# Reading a nanobody interface with guanine deaminase

The target is bacterial guanine deaminase: MSNTFMQQAIEMAVANVRRGGGPFAALVVKDGIVIASGANQVTRSNDPTAHAEIVAIREACRVLGDFQLPGCEIYTTCEPCPMCLGAIYWARPAAVYYAATHQAAALAGFDDSFIYHEIQHPPDRRAIPMIRTGEESAVLPFEEWSRKPDRRRY

The starting nanobody, numbered sequentially along its chain: EVQLVESGGGVVQPGRSLRLSCAASGFTISDYPMHWVRQAPGKGLEWIGNILTNGWEFYNPSLKSLVTISRDDSTNTLYLQMNSLRAEDTAIYYCARVSANDLFKINKKKGQASWGKGTLVTVSS

Predicted starting complex, target first:
């Protein structure tokens, strides 16, 4: 069978389609060992954030006991969408490898181009209304954070 | 209390097959990634493979076609099937419920409840 991490991720993605999920899978690898994996569970779990990368990152953090993935490599079968890209940046892996492009995903009915377009607009011009309420107290959580001497920065 | 007990080792002839078992108690094996590792005489630990919580299996590429990992959730038991055994497969075989960090540190005292005692497999030449 397949010998590469990406080939194994692709095999998982194909199996996931047969099980009723989306055609996406991801592996988290540390020191040559797959420590966590995820496949698309959006419809199966009624969770719009349950993309393969999100599922894999969450499991890897649980396994490692960490809120980040230092020294880890992520193998994902398709170029990360904007949500997953943001999650990857917060997870801080050493590298990400992807196979299919977002154009290939779009042709299969998973088009994330609308998100790329929306990010370019200021909040008040987005299709989903994003309204700043203007509370003077909005800074208070950040002040409380700054006063906490044992805070874990990230 | 967490315990892992390997069994099924022994002396076997080259070319034969052997199935090792790892009985787990004190936790549910399907809730953790579970690993098989081995140590040949005079060598360091060698990772054989694992089975993740979602049931997917991953293997050391050098052993891929020779071994299969499975688990039986109803008996809380992990298995290692080894085929076409060779003299170089002579080793002590361990199952482990360790984090990836502990696995790479190879500190048996630190993860003692998360490692079995091992079972010896000797492949006669």
């Amino acid at each position: 069978m397949s010998n590469t991490f990406m080939q194994q991720a692709i095999e998982m993605a194909v199996a996931n389609v047969r099980r009723g999920g989306g055609p996406f899978a991801a592996l988290v690898v540390k020191d040559g060992i797959v420590i966590a994996s995820g496949a698309n569970q959006v419809t199966r779990s009624n969770d719009p954030t349950a993309h393969a990368e999100i599922v894999a990152i969450r499991e890897a953090c649980r396994v490692l006991g960490d809120f980040q993935l230092p020294g880890c490599e992520i193998y994902t079968t398709c170029e990360p969408c904007p949500m997953c890209l943001g999650a990857i940046y917060w997870a801080r892996p050493a590298a990400v490898y992807y196979a299919a492009t977002h154009q290939a995903a779009a042709l299969a009915g998973f088009d994330d181009s609308f998100i790329y377009h929306e990010i370019q607009h200021p909040p008040d011009r987005r299709a989903i209304p994003m309204i700043r309420t203007g509370e003077e107290s909005a800074v208070l959580p950040f002040e409380e954070w700054s006063r906490k001497p044992d805070r874990r920065r990230y | 209390e967490v315990q892992l007990v390997e069994s099924g080792g022994g002396v076997v002839q080259p070319g034969r097959s052997l199935r090792l078992s790892c009985a787990a108690s004190g936790f549910t094996i399907s809730d953790y990634p579970m690993h098989w590792v081995r140590q040949a005489p005079g060598k360091g630990l060698e990772w054989i493979g694992n089975i993740l919580t979602n049931g997917w299996e991953f293997y050391n590429p050098s052993l891929k076609s020779l071994v299969t990992i499975s688990r039986d959730d109803s008996t809380n038991t992990l298995y290692l099937q080894m085929n076409s055994l060779r003299a170089e497969d002579t080793a002590i075989y361990y199952c482990a419920r360790v984090s990836a960090n502990d696995l790479f540190k190879i500190n048996k005292k630190k993860g003692q409840a998360s490692w079995g005692k091992g079972t010896l497999v000797t492949v006669s030449s």

All structures and outcomes here are computed rather than measured, with binding changes reflecting how a structure prediction model rates each variant's interface.

## The binding loops

Q: What does F58M, in the binder's CDR2, do to the starting sequence?

A: Predicted affinity decreases sharply. The phenylalanine ring rests against target Q8, on a helix, and L27 and V34, on strands. With methionine, the model cannot place the binder reliably, suggesting that a flexible chain is a poor substitute for the flat ring. The start remains the parent sequence, the best so far and the basis for the next change.

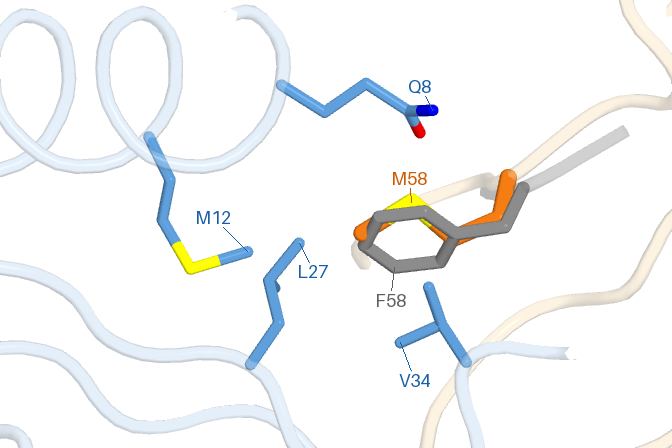
F58M beside target Q8, M12, L27 and V34, with the old side chain gray, the new one orange and the target's residues blue. These views use one predicted model apiece and draw its polar contacts as dashes; the description keeps to bonds found in a majority of the models.

Q: How does removing a methyl group from CDR3, with A100G, fare?

A: This candidate scores above the parent sequence and replaces it. Alanine's contact with target I35 gives way to a hydrogen bond between the backbones of the glycine and target V63, while binder N101 loses its hydrogen bond to target K30. Glycine's flexibility may let the loop settle differently.

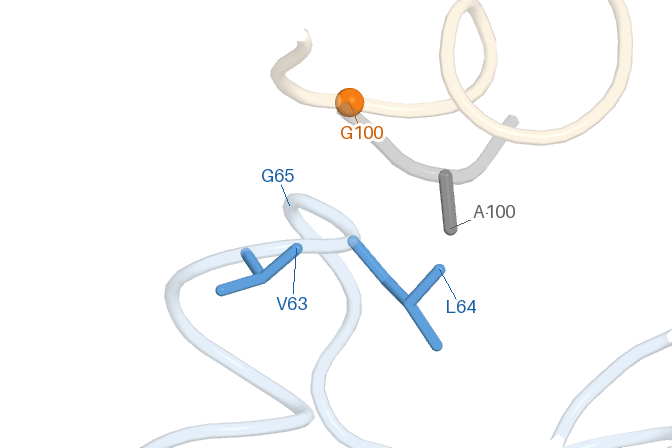
A100G near target V63, L64 and G65, with the old binder laid onto the new pose.

Q: What if CDR2 takes N50S and L52K together?

A: The predicted effect is negative, and neither is kept. Serine loses the hydrogen bond that N50 makes to the backbone of target V34. Lysine trades leucine's contact with target A36 for a hydrogen bond to S37 and a salt bridge with E59. The binder shifts, and its D31, P33 and T53 lose contacts with target R62, V63 and E59, respectively. New polar contacts can thus come with losses elsewhere, though either change could be responsible.

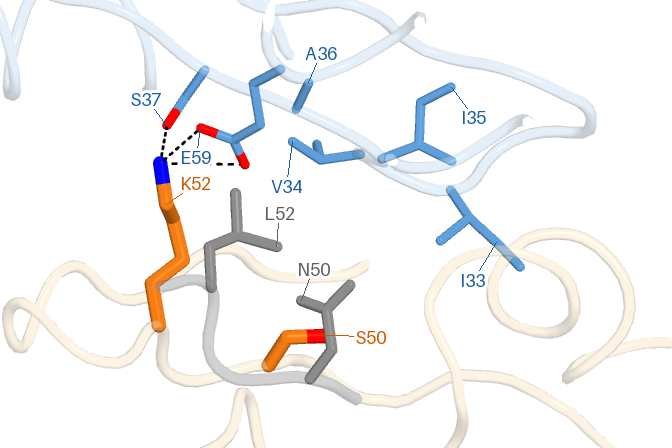
N50S and L52K with target I33 through S37 and E59.

Q: And P33N, which replaces a proline in CDR1?

A: It is predicted to be helpful and joins A100G in the parent sequence. Proline leans on target V63, whereas asparagine only grazes I35 and V63. Binder W47, in the framework, gains packing against target F5, G32 and V34, although binder D31 and T53 lose hydrogen bonds and F58 leaves target Q8. The benefit may come from how the framework sits.

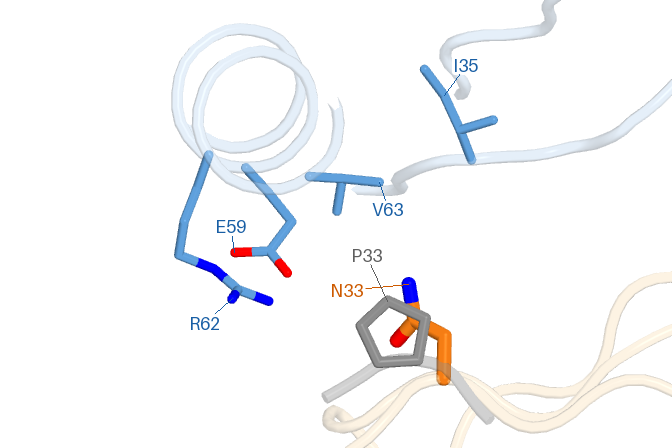
P33N with target I35, E59, R62 and V63.

Q: Does F104M, in CDR3, make a difference?

A: The change is predicted to be harmless but offers no gain, so F104 stays. Phenylalanine lies against target K30 and I33, and methionine keeps only K30. This ring's contact with I33 appears dispensable.

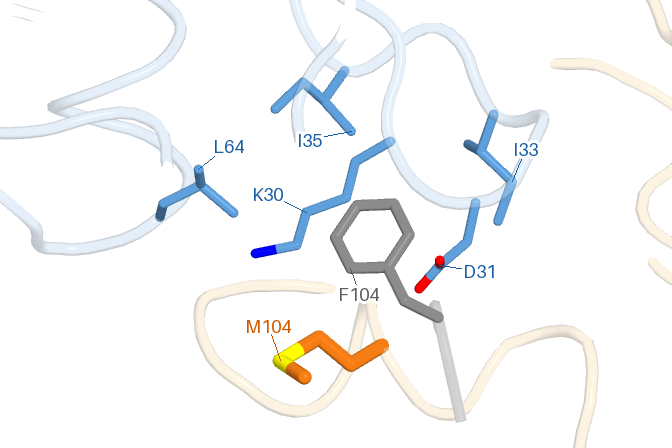
F104M among target K30, D31, I33, I35 and L64.

Q: What about W56Q, in CDR2?

A: This candidate is a far poorer predicted binder. Tryptophan spreads across target M12, A15 and R19 on a helix, while glutamine merely brushes M12 and S37. Binder W47 and K64 also lose packing, although F58 regains target Q8. The helix face probably needs a broad, largely nonpolar partner, and W56 stays.

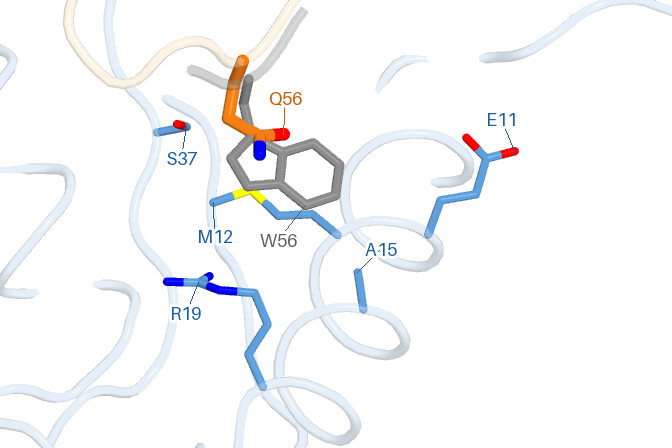
W56Q with target E11, M12, A15, R19 and S37.

Q: Suppose H35R in CDR1 is combined with G100A, which restores the CDR3 alanine. What follows?

A: The pair is predicted to be harmful and is dropped. Histidine and arginine alike hardly reach target I33, and binder position 100 stays at the fringe of target V63 and L64, with alanine also skimming G65. Binder L103 gains packing on target V63. These contacts do not explain the decline, though it agrees with the earlier preference for glycine over alanine.

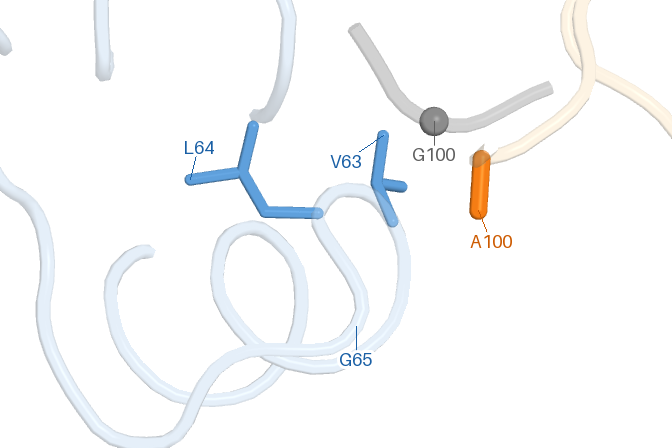
G100A near target V63, L64 and G65.

## Along CDR2 and out to CDR3

Q: How does a negative charge in CDR2, from L52D, affect the design?

A: Predicted affinity is about the same, and leucine is retained. Packing on target A36 is exchanged for a hydrogen bond to target S37, while binder N54 loses its own bond to that serine. Binder F58 gains target M12 as W47 loses target F5, so the trades may roughly cancel.

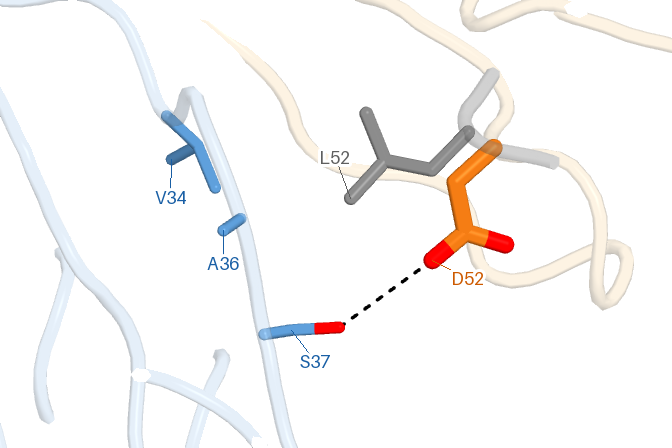
L52D beside target V34, A36 and S37.

Q: What comes of N101T, in CDR3?

A: The candidate scores level with the parent sequence, which stands. Asparagine makes only glancing contact with target L64, and threonine has no lasting partner, so there seems little to lose.

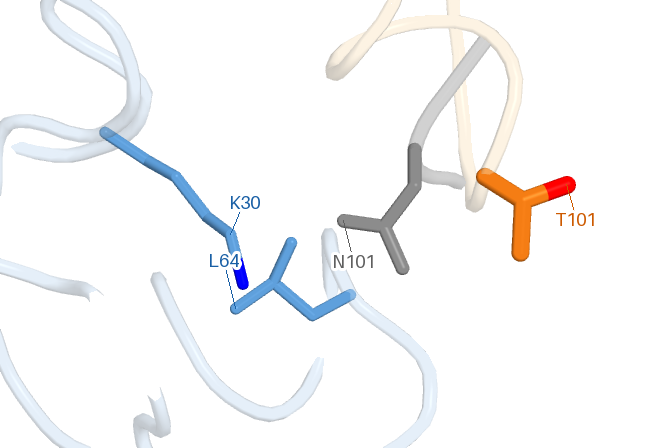
N101T with target K30 and L64.

Q: Now take H35F in CDR1 with W56I in CDR2. What is the result?

A: The predicted effect is strongly negative, and both are discarded. The new phenylalanine packs against target I33, but isoleucine holds only M12 of the target helix, giving up A15 and R19. The changes are not separated here, but alongside W56Q the result suggests that position 56 needs breadth as well as hydrophobicity.

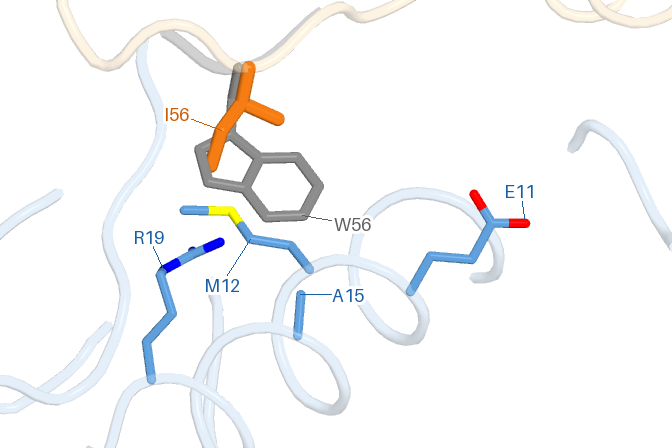
W56I with target E11, M12, A15 and R19.

Q: Where does F58I in CDR2, paired with G100A in CDR3, land?

A: It scores far below the parent sequence and is set aside. Isoleucine keeps target L27 and V34, loses S37 and adds F5 and Q8, while alanine meets target I35. Binder W56 gains target E11, but W47 loses target G32 and L52 loses target A36. Contacts remain plentiful, so their fit may be the trouble, and either change could contribute.

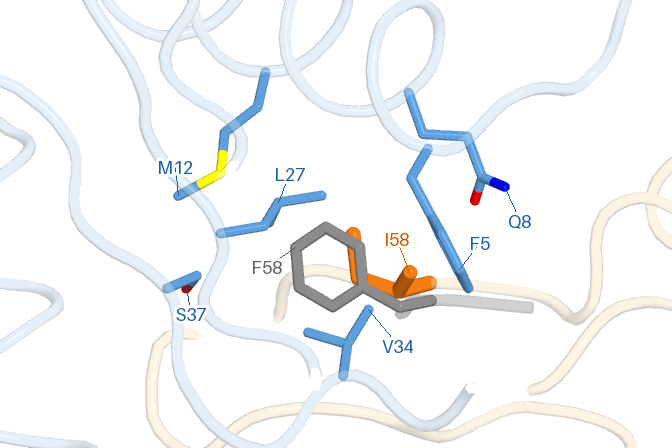
F58I among target F5, Q8, M12, L27, V34 and S37.

Q: What happens when L103I moves the branch point of a CDR3 side chain?

A: The predicted effect is neutral, so L103 stays. Packing moves from target I33 to I35, along the same strand. Either nonpolar pairing seems to serve.

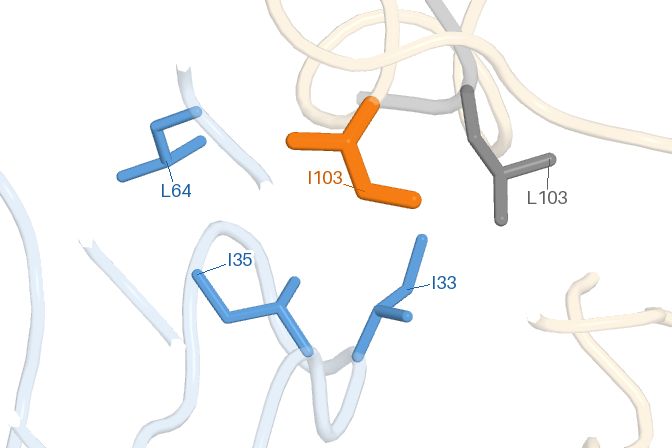
L103I with target I33, I35 and L64.

Q: How does F58V in CDR2 fare by itself?

A: It is predicted to be very harmful and is not kept. Valine touches target F5, L27 and V34 but misses S37, which the ring reaches. Again binder W56 gains target E11 while W47 and L52 lose target G32 and A36. With methionine and isoleucine also appearing in much poorer candidates, the likely requirement is the ring's size and flat shape.

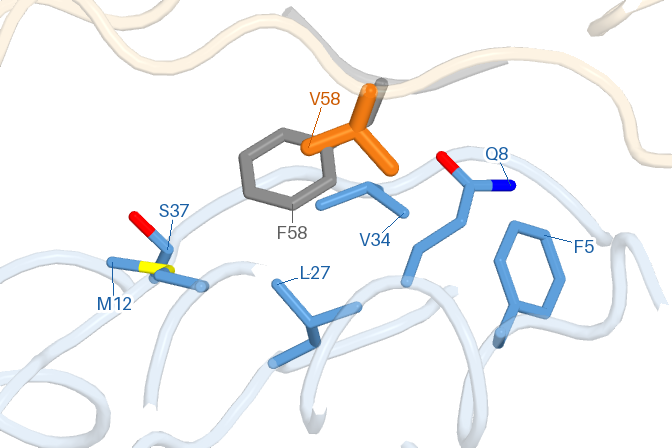
F58V among target F5, Q8, M12, L27, V34 and S37.

## The rim of the interface

Q: What does a hydrophobic side chain do in CDR3, as in N101I?

A: Predicted affinity hardly moves, and the parent sequence stands. Asparagine only skims target L64, whereas isoleucine nestles against K30, I35 and L64. Extra packing at this edge apparently adds little.

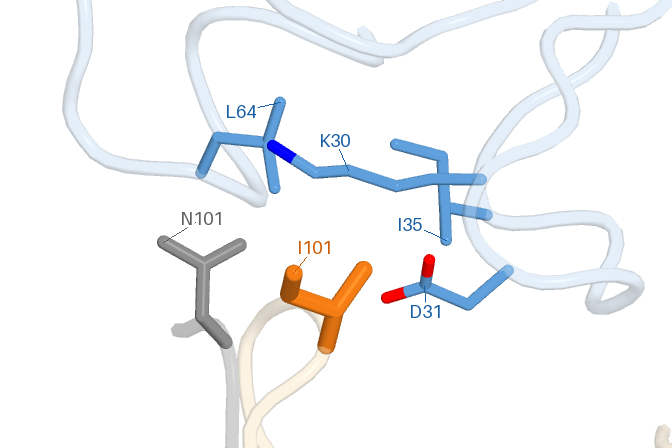
N101I with target K30, D31, I35 and L64.

Q: And G100E, which puts a long, charged side chain next door?

A: This candidate scores about even with the parent sequence, so glycine stays. Faint contacts with target V63 and L64 give way to packing on I35. Since glutamate is tolerated, glycine's advantage over alanine is unlikely to be a simple matter of space.

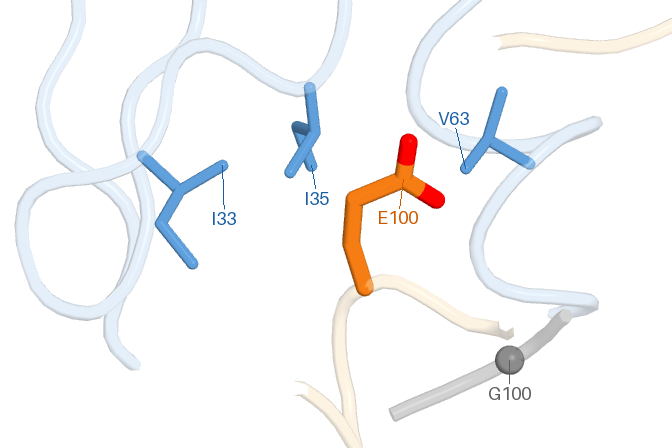
G100E near target I33, I35 and V63, with the old binder laid onto the new pose.

Q: What is the effect of shortening two side chains, with E57A in CDR2 and N101S in CDR3?

A: Predicted affinity increases, and both enter the parent sequence. Position 57 scarcely meets target Q8 before or after, and serine loses asparagine's faint contact with target L64. Elsewhere, binder W56 gains target E11 and F58 gains target Q8, while binder K64 loses its packing on Q8 and its salt bridge with E11, and binder W47 leaves target V34. The gain may be indirect, through the seating of the CDR2 rings on the helix, and neither change can be credited alone.

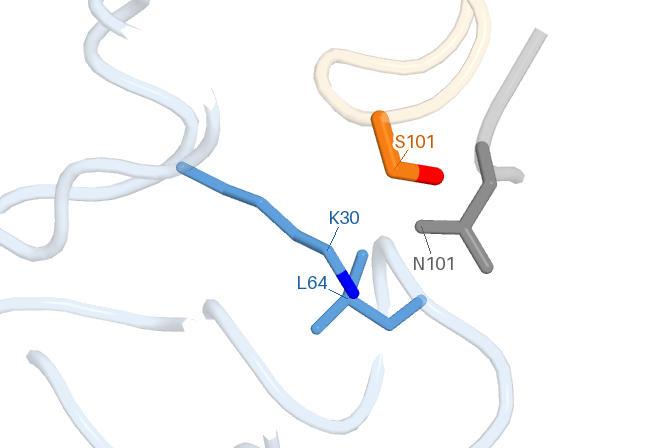
N101S with target K30 and L64.

Q: How does trimming a methyl group from CDR2, with T53S, compare?

A: It is predicted to be harmless, without benefit, and is not adopted. Both side chains lie just within reach of target E59 and R62. Binder L52 gains packing on target S37, to no evident effect.

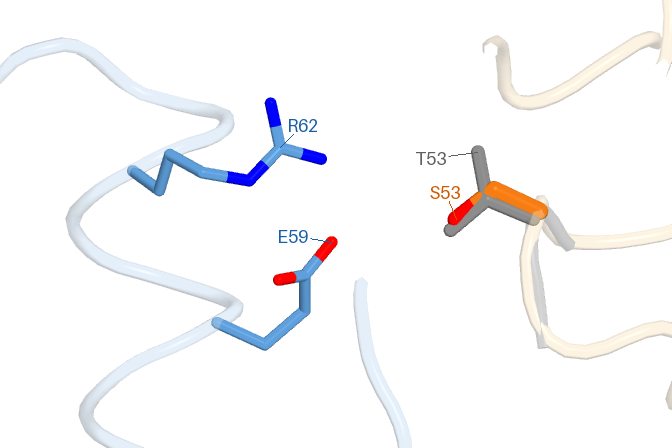
T53S near target E59 and R62.

## The whole interface

The best design carries P33N, E57A, A100G and N101S. It is a far better predicted binder than the start, and its interface is modelled with confidence.

Its sequence is: EVQLVESGGGVVQPGRSLRLSCAASGFTISDYNMHWVRQAPGKGLEWIGNILTNGWAFYNPSLKSLVTISRDDSTNTLYLQMNSLRAEDTAIYYCARVSGSDLFKINKKKGQASWGKGTLVTVSS

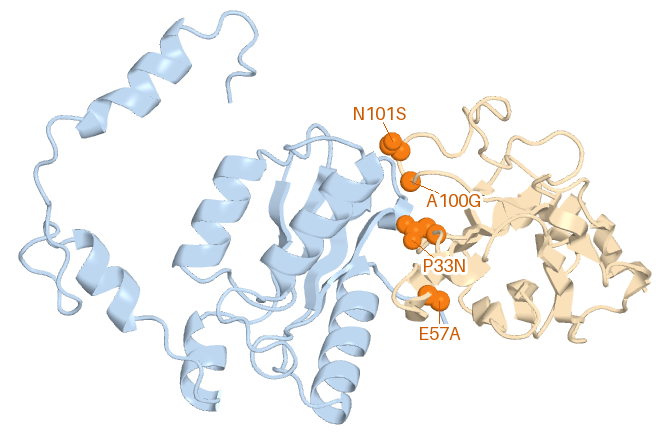
The whole final complex, with the target pale blue, the binder pale orange and side chains that differ from the start as orange spheres.

The predictions favor, above all, large aromatic side chains in CDR2. Binder W56 covers target E11, M12 and A15 on the helix, and binder F58 spans target Q8, L27, V34 and S37. Every candidate that replaces either ring scores far lower, so aliphatic substitutes at either position, and glutamine at 56, are best avoided.

Around these rings, the favored design uses asparagines as hydrogen-bonding partners for the target strand: binder N33 with the backbone of I35, N50 with the backbone of V34, and N54 with S37. Pairing N50S with L52K disturbs this region and is disfavored. In the framework, binder W47 covers target F5, G32 and I33, P61 meets target T4 and F5, and S65 bonds to the backbone of target M1. The backbone of binder Y59, in CDR2, bonds to target Q8. These supporting positions, like N54, are never varied, so their importance is uncertain.

The predictions are more permissive at binder positions 52, 53, 101, 103 and 104, where the single changes tried make little difference. They favor glycine over alanine at 100, while tolerating glutamate, and favor alanine at 57 together with serine at 101, in a design that keeps both CDR2 rings against the target.